The target is a carrier domain-containing protein from Xanthomonadaceae, and the sequence used here may be just one domain of it. Its site combines helical stretches with neighbouring loops, setting hydrophobic side chains among charged, mostly acidic ones.

Target sequence: MDMLALQNQLIDTIEAVIGVCVQPDEYMEPLFDSMSKVQLMVEVKDRLGVTLPVDEIDMLVESVQVLADYVAARGKR

The binder is a 115-residue nanobody that starts as: QLQLVESGGGLVQAGGSMRLSCAASRNISSFIMGWHRQAPGKQRELVAKIFRERINYADSVKGRFTISRDNTKNTVYLQMNSLKVEDTAVYYCAALDAREAELYWGQGTQVTVSS

Co-folded model of the target and the binder:
Amino acid sequence: MDMLALQNQLIDTIEAVIGVCVQPDEYMEPLFDSMSKVQLMVEVKDRLGVTLPVDEIDMLVESVQVLADYVAARGKR
Amino acid sequence: QLQLVESGGGLVQAGGSMRLSCAASRNISSFIMGWHRQAPGKQRELVAKIFRERINYADSVKGRFTISRDNTKNTVYLQMNSLKVEDTAVYYCAALDAREAELYWGQGTQVTVSS
Repeated sequence: MDMLALQNQLIDTIEAVIGVCVQPDEYMEPLFDSMSKVQLMVEVKDRLGVTLPVDEIDMLVESVQVLADYVAARGKR
Repeated sequence: QLQLVESGGGLVQAGGSMRLSCAASRNISSFIMGWHRQAPGKQRELVAKIFRERINYADSVKGRFTISRDNTKNTVYLQMNSLKVEDTAVYYCAALDAREAELYWGQGTQVTVSS
């Protein structure tokens, strides 16, 4: 999956979890609470097959760009 | 590999100040850098993070703690003011390289705030 397609899929996933659309470089961490971070971890695993570790989630919800970079790196492994 | 070494922890009275330092073994300008803490019997929690020009704080420390970075020294700081007993914890420096999906942790430094 190319990076643009991955970013769009993550944007859709995030909308399903928190109810808002974000831009790829938008600072999005304040839109999440502890419940929605767990929900995002579940949805990313379910839809993309990538496990987001709980000790990284707070740093990963910086932006879609950051999250997509991480997911792409894990997916190549 | 990236090594992170925290320093500056210790014992301080409530209302006091303390500065933590995190020295990185190489350039950290592209990393998300963060301070986490873990109090006894609690889960580790993010305290502050810095990525480029963006800084984020946990609500419990806003207005009291300041994160900063000196990329020329590969060092991240946490200035802690108006310390409370509930700030007592082991503080960990973390670095996330999102593009390599790698997370690095320091060994931790104890901060103890006495009343």

All structures and binding effects here are computed, so treat them as plausible estimates rather than measurements. Numbering is sequential along each chain, with no antibody scheme, and residues belong to the nanobody unless marked as the target's. Each candidate is made from the best design so far, called the parent, and compared with it.

## Candidate 1: Arg54Asn

In CDR2, Arg54 rests against target Tyr27, forms a salt bridge with target Glu62 and hydrogen-bonds to the backbone of target Asp25. Set against the parent, the Arg54Asn variant is predicted to bind much more weakly. No reliable pose emerges. In this parent, a shorter, neutral side chain may be unable to replace arginine's reach and charge.

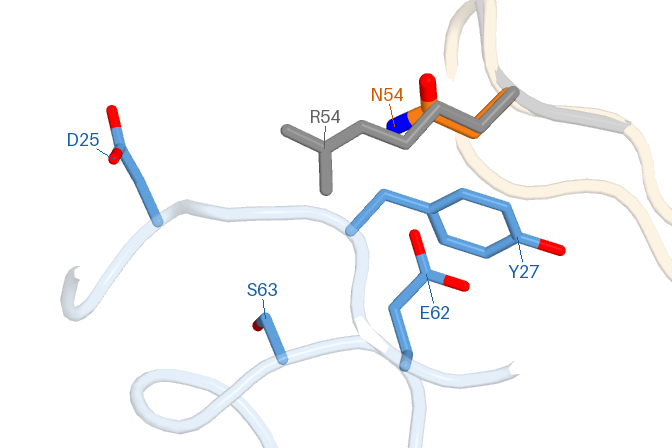
Arg54Asn is laid onto the parent's pose near target Asp25, Tyr27 and Glu62, with the old side chain gray, the new one orange and target residues blue. These views use one predicted model apiece and draw its polar contacts as dashes; the discussion ignores those that don't recur across predictions.

## Candidate 2: Arg54Tyr and Glu102Tyr

Tyrosines replace both Arg54, the partner of target Glu62, and CDR3's Glu102, which grazes target Arg77. The predicted call is sharply reduced binding. The nanobody's placement is uncertain, and the effects of removing the two charges cannot be separated.

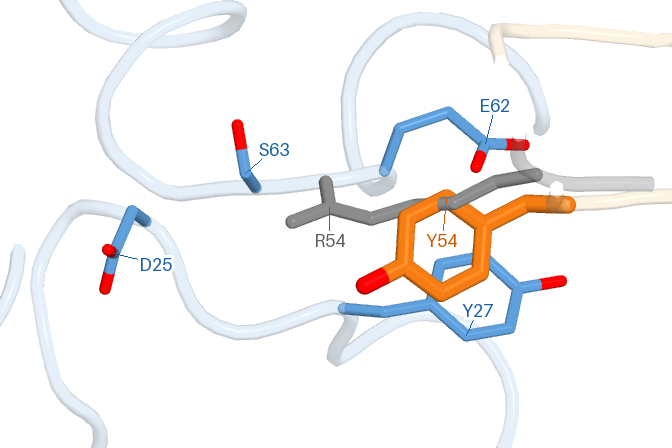
Arg54Tyr is shown with target Asp25, Tyr27 and Glu62.

## Candidate 3: Ile32Val and Ile55Thr

Ile32 in CDR1 sits against target Met59, Glu62 and Val66, while Ile55 in CDR2 only brushes target Tyr27. The variant with Ile32Val and Ile55Thr is modelled as a far better binder and becomes the parent.

Val32 keeps target Met59 and Val66 but leaves target Glu62, and Thr55 remains peripheral. Lys49 trades its salt bridge with target Glu62 for a hydrogen bond to the backbone of target Val61. Valine, one carbon smaller, may fit the hydrophobic patch more comfortably, though this pair cannot tell us which mutation helps.

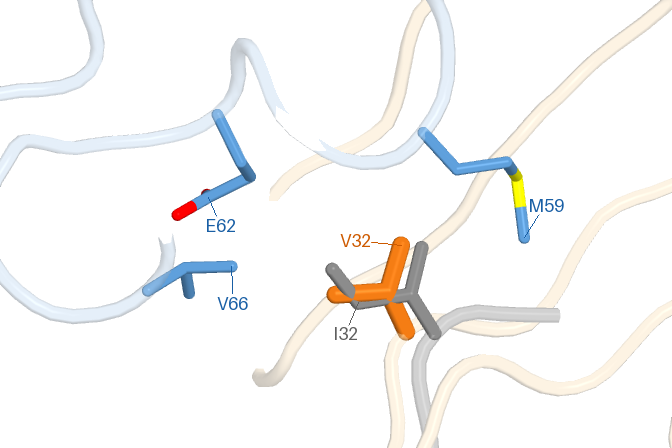
Ile32Val is shown with target Met59, Glu62 and Val66.

## Candidate 4: Ala101Gly

Ala101 in CDR3 nestles against target Tyr70, Ala73 and Arg74, and its backbone hydrogen-bonds to target Arg77. Predicted binding strength for Ala101Gly is lower than for the parent. Glycine makes only a backbone hydrogen bond to target Arg74. Losing the methyl group's packing plausibly costs something here, although contacts also shift at Lys49 and Asn56.

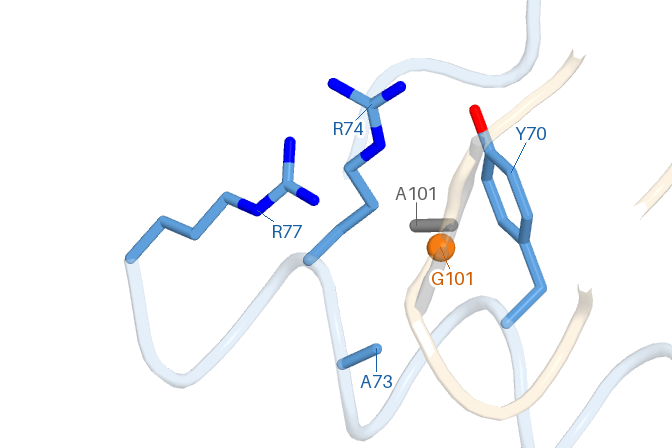
Ala101Gly is shown with target Tyr70, Ala73, Arg74 and Arg77.

## Candidate 5: Thr55Ile

Thr55Ile restores the original residue at a position that hardly reaches target Tyr27. In the prediction, this seems to hurt binding. Ile55 has no lasting contact, and Lys49 loses its hydrogen bonds to the backbone of target Asp58 and Val61. The reversal shows that threonine contributes, perhaps indirectly by helping to position CDR2.

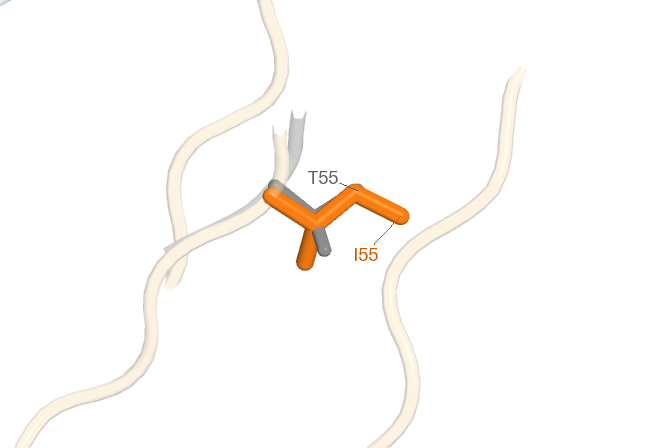
Thr55Ile is shown with no target residue close enough to draw.

## Candidate 6: Ser29Asp and Arg54Asn

Ser29 in CDR1 has no stable contact, whereas Arg54 still engages target Tyr27 and Glu62. Combining Ser29Asp with Arg54Asn yields a binder expected to grip much less firmly than the parent. Asp29 finds no steady partner, and Asn54 keeps target Tyr27 but lacks the salt bridge. That loss could matter, as could making the nanobody more negative opposite an acidic site.

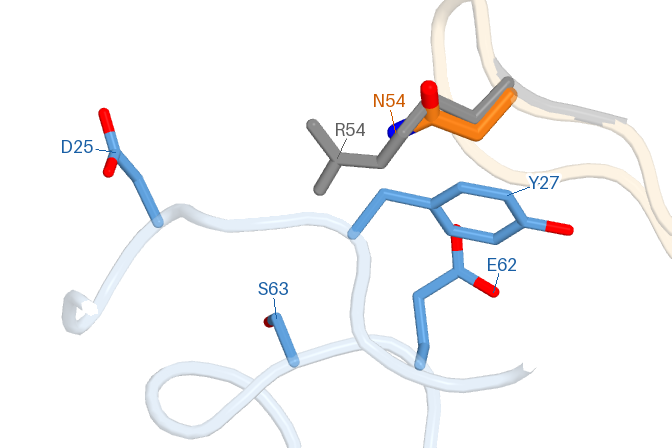
Arg54Asn is shown with target Asp25, Tyr27 and Glu62.

## Candidate 7: Arg52Lys, Arg54Asn and Ala101Gly

In CDR2, Arg52 and Arg54 form salt bridges with target Asp25 and Glu62 respectively, while Ala101 lies against the target helix around Ala73. Versus the parent, the triple variant is predicted to bind more tightly, and all three mutations carry forward.

Lys52 has no persistent contact. Asn54 touches target Tyr27 and hydrogen-bonds to target Glu62, and the Gly101 backbone bonds to target Arg74. Lys49 gains salt bridges with target Glu29 and Glu62, and the Thr55 backbone bonds to target Tyr27, though Val32 and Asn56 lose contacts.

Arg54Asn and Ala101Gly each fare poorly alone, so context matters. Together, the mutations may permit a different polar network around Lys49, but none can take sole credit.

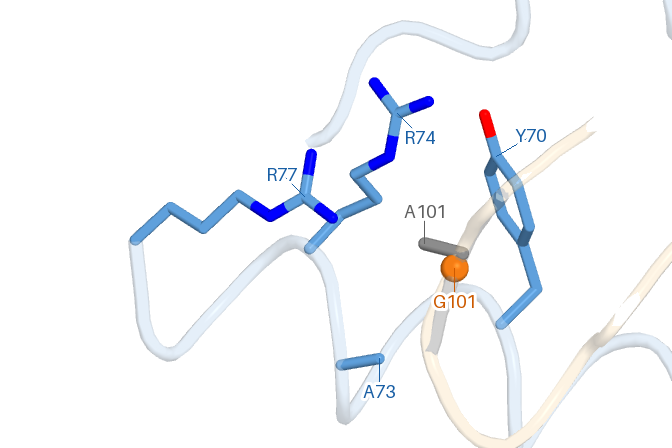
Ala101Gly is shown with target Tyr70, Ala73, Arg74 and Arg77.

## Candidate 8: Leu96Gly

Leu96Gly removes a CDR3 side chain lodged against target Met59, Leu60 and Tyr70. The computed verdict is greatly reduced binding. No dependable pose remains, probably because glycine leaves this hydrophobic patch unfilled and loosens the loop.

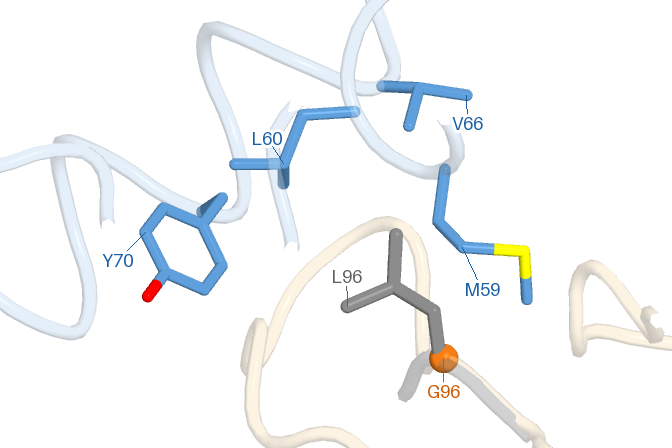
Leu96Gly is laid onto the parent's pose near target Met59, Leu60, Val66 and Tyr70.

## Candidate 9: Lys49His and Arg99Ala

Lys49 in CDR2 pairs with target Glu29 and Glu62 and bonds to the backbone of target Asp58 and Val61. Arg99 in CDR3 forms a salt bridge with target Asp69. With Lys49His and Arg99Ala, the variant is modelled as a far worse binder than the parent. Its pose is unresolved. Both mutations remove positive charge facing acidic residues, so either could be responsible.

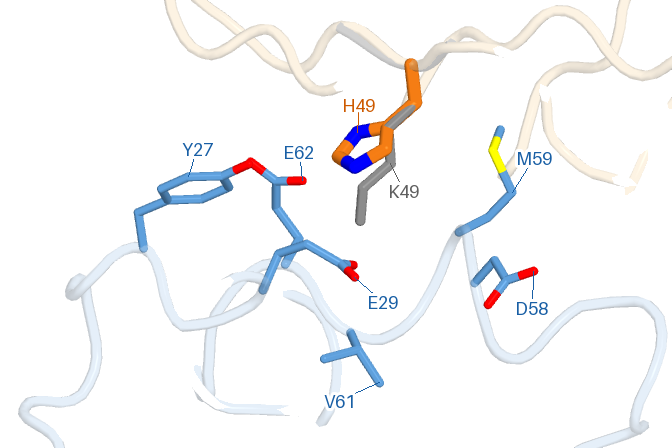
Lys49His is laid onto the parent's pose near target Glu29, Asp58, Val61 and Glu62.

## Candidate 10: Gly34Ser and Asn56Thr

Gly34 in CDR1 skims target Met59, and Asn56 in CDR2 leans on target Glu29. With Gly34Ser and Asn56Thr, computed binding strength is far below the parent's. Ser34 now presses on target Met59 and Thr56 hydrogen-bonds to target Tyr27, but His36 loses target Met59 and Lys49 loses target Glu29. The new contacts may displace more valuable ones.

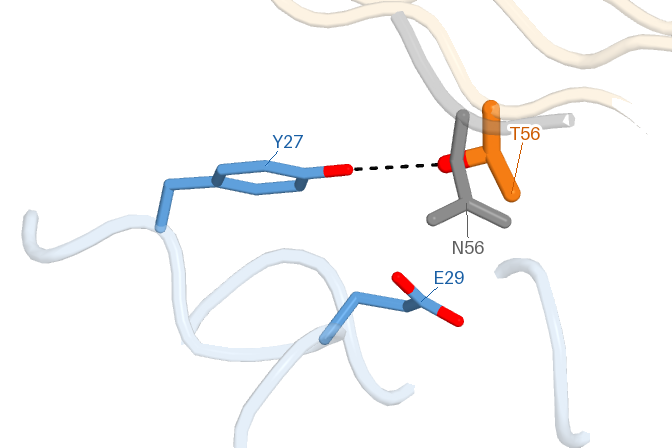
Asn56Thr is shown with target Tyr27 and Glu29.

## Candidate 11: Val32Ile, Thr55Ile and Gly101Ala

Val32 touches target Met59, while the backbones of Thr55 and Gly101 bond to target Tyr27 and Arg74 respectively. Restoring all three starting residues seems to hurt predicted binding badly. Ile32 adds target Val66 and Ala101 regains its helix packing, yet Lys49 loses its salt bridge to target Glu29 and its bond to target Val61. Extra packing apparently does not compensate for a disturbed polar network.

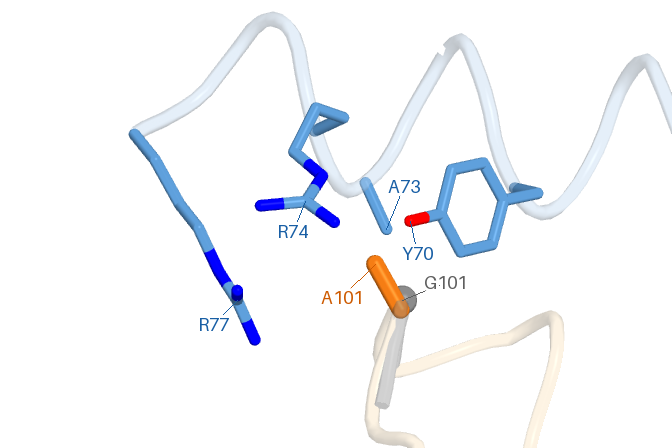
Gly101Ala is shown with target Tyr70, Ala73, Arg74 and Arg77.

## Candidate 12: Lys49Asn

Lys49Asn changes only the lysine linking target Glu29, Glu62 and the nearby target backbone. It yields a binder predicted to hold on far less firmly than the parent. The nanobody adopts a different pose, with Asn49 against target Met35 and hydrogen-bonded to target Gln39. This suggests that lysine's length and charge help fix the parent's orientation.

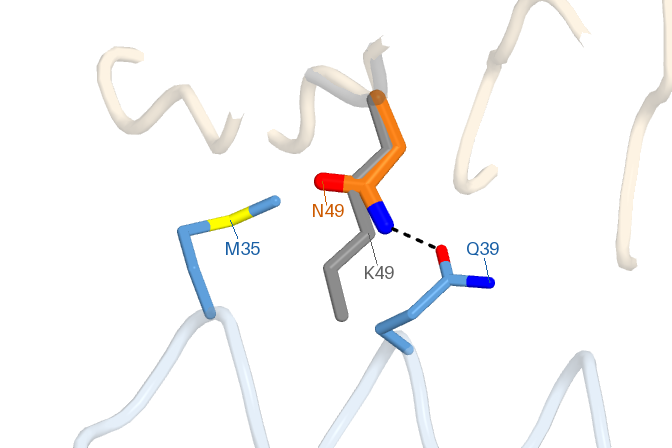
Lys49Asn is shown near target Met35 and Gln39, with the parent laid onto the new pose.

## Candidate 13: Val32Ile

Val32Ile adds a single carbon to the side chain resting on target Met59. Compared with the parent, the variant is expected to bind much more weakly. It cannot be placed reliably, so crowding is only an inference, but this isolated change shows that the present parent prefers valine.

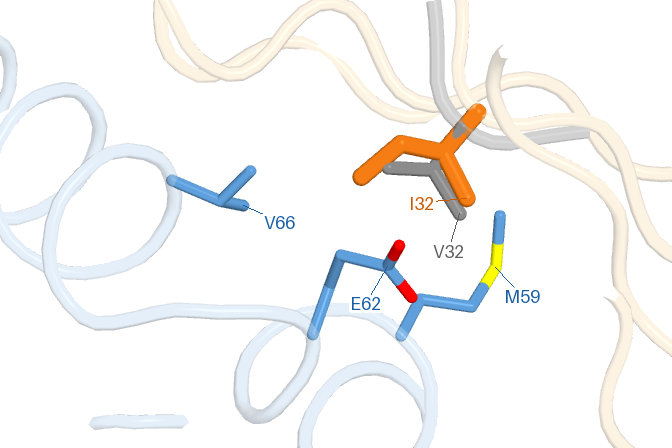
Val32Ile is shown with target Met59, Glu62 and Val66.

## Candidate 14: Asn54Leu and Gly101Leu

Leucines replace Asn54, which contacts target Tyr27 and Glu62, and Gly101, whose backbone bonds to target Arg74. The prediction calls for a steep drop in binding. No convincing pose is found. Leucine cannot make asparagine's side-chain hydrogen bond, and at position 101 it may collide with the target helix.

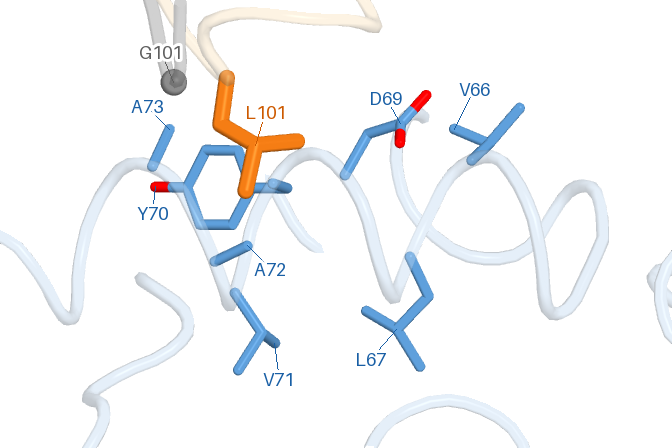
Gly101Leu is laid onto the parent's pose near target Asp69, Tyr70 and Ala73.

## Candidate 15: Asn54Leu, Gly101Ala and Glu102Gln

Asn54 and Gly101 hydrogen-bond to target Glu62 and Arg74 respectively, and Glu102 now forms a salt bridge with target Arg77. The triple variant is computed to be a far poorer binder than the parent. Its docking is uncertain. Losing the hydrogen bond at 54, adding bulk at 101 and removing the charge at 102 could all contribute.

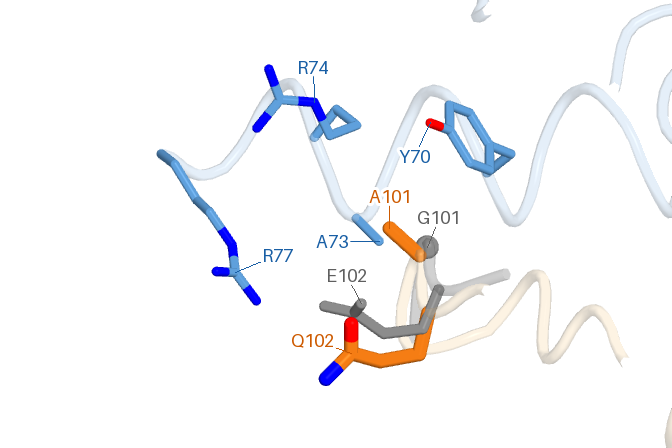
Gly101Ala and Glu102Gln are shown with target Tyr70, Ala73, Arg74 and Arg77.

## Candidate 16: Met33Trp, Asn54Phe and Gly101Ile

Met33 in CDR1 scarcely meets target Met59, Asn54 engages target Tyr27 and Glu62, and Gly101 bonds to target Arg74. With larger hydrophobic residues at all three positions, predicted affinity is far lower than the parent's. No trustworthy pose results. The added bulk may simply not fit, though the cause cannot be traced to one position.

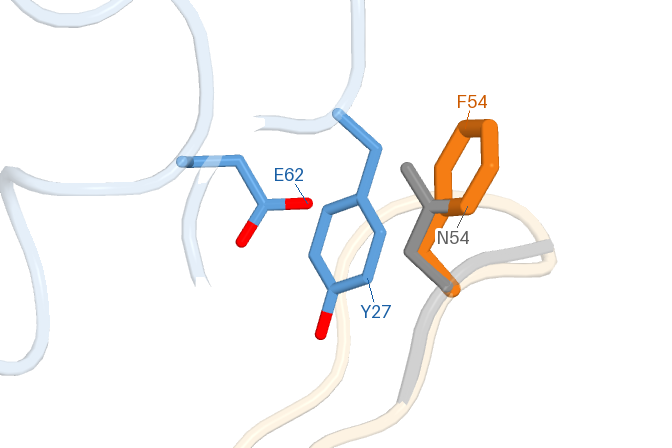
Asn54Phe is laid onto the parent's pose near target Tyr27 and Glu62.

## Candidate 17: Gly101Glu

Gly101Glu adds an acidic side chain where the backbone bonds to target Arg74. As modelled, it seems to harm binding severely. The complex has no well-defined arrangement. Although target arginines are nearby, there may be too little room for glutamate where this parent's loop meets the helix.

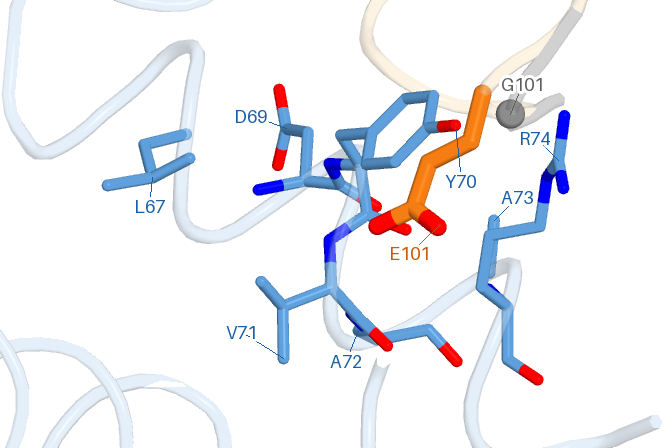
Gly101Glu is laid onto the parent's pose near target Asp69, Tyr70, Ala73 and Arg74.

## Candidate 18: Phe31Asn

Phe31 in CDR1 makes no consistent contact with the target. Phe31Asn yields a binder predicted to grip more firmly than the parent, and the mutation is kept. Asn31 has no regular partner either, while neighbouring Val32 gains contact with target Glu62. The contacts do not fully explain the gain, which may come from a change in how CDR1 settles.

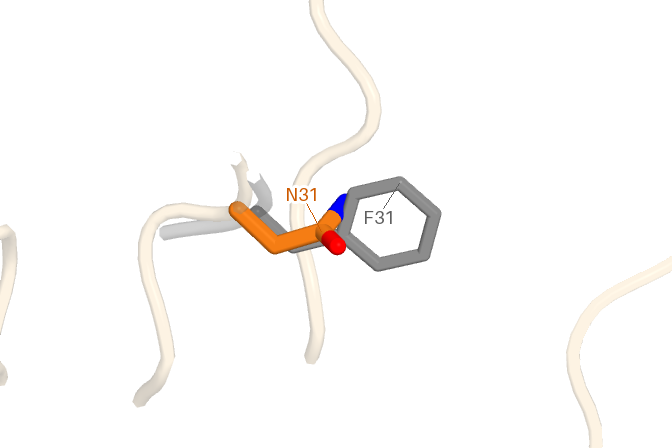
Phe31Asn is shown with no target residue close enough to draw.

## The resulting design

Candidate 18 is the best overall and is predicted to bind far better than the starting nanobody. It carries Phe31Asn, Ile32Val, Arg52Lys, Arg54Asn, Ile55Thr and Ala101Gly.

Final sequence: QLQLVESGGGLVQAGGSMRLSCAASRNISSNVMGWHRQAPGKQRELVAKIFKENTNYADSVKGRFTISRDNTKNTVYLQMNSLKVEDTAVYYCAALDAREGELYWGQGTQVTVSS

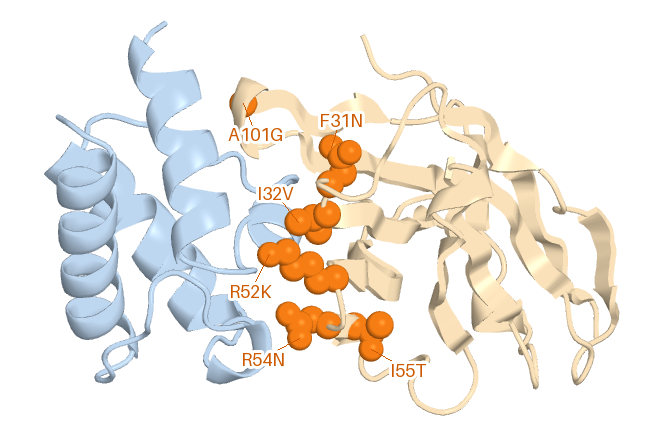
The final complex shows the target in pale blue and the nanobody in pale orange, with side chains that differ from the start as orange spheres.

## What this target wants

The predictions favor a closely fitted hydrophobic centre over target Met59, Leu60, Val66 and Tyr70. Position 96 supplies a substantial nonpolar side chain and position 32 a compact valine, while His36 and Phe51 add contacts whose importance is untested.

Around that centre, they favor a long, positive side chain at 49 to link target Glu29 and Glu62 with the target backbone. Threonine is preferred to isoleucine at 55, and asparagine to phenylalanine at 31, probably for indirect reasons. Position 54 does best with a polar partner for target Glu62, and position 101 with a very small residue, but Asn54 and Gly101 come out ahead only when introduced together with Lys52. Arg99 and Glu102 complement target Asp69 and Arg77, although neither is tested alone.

The predictions argue against stripping away Leu96, neutralizing Lys49, enlarging Val32 or putting bulk at 101, and every combination with a hydrophobic or aromatic residue at 54 fares poorly. They favor preserving the network around Lys49 over adding packing at its expense.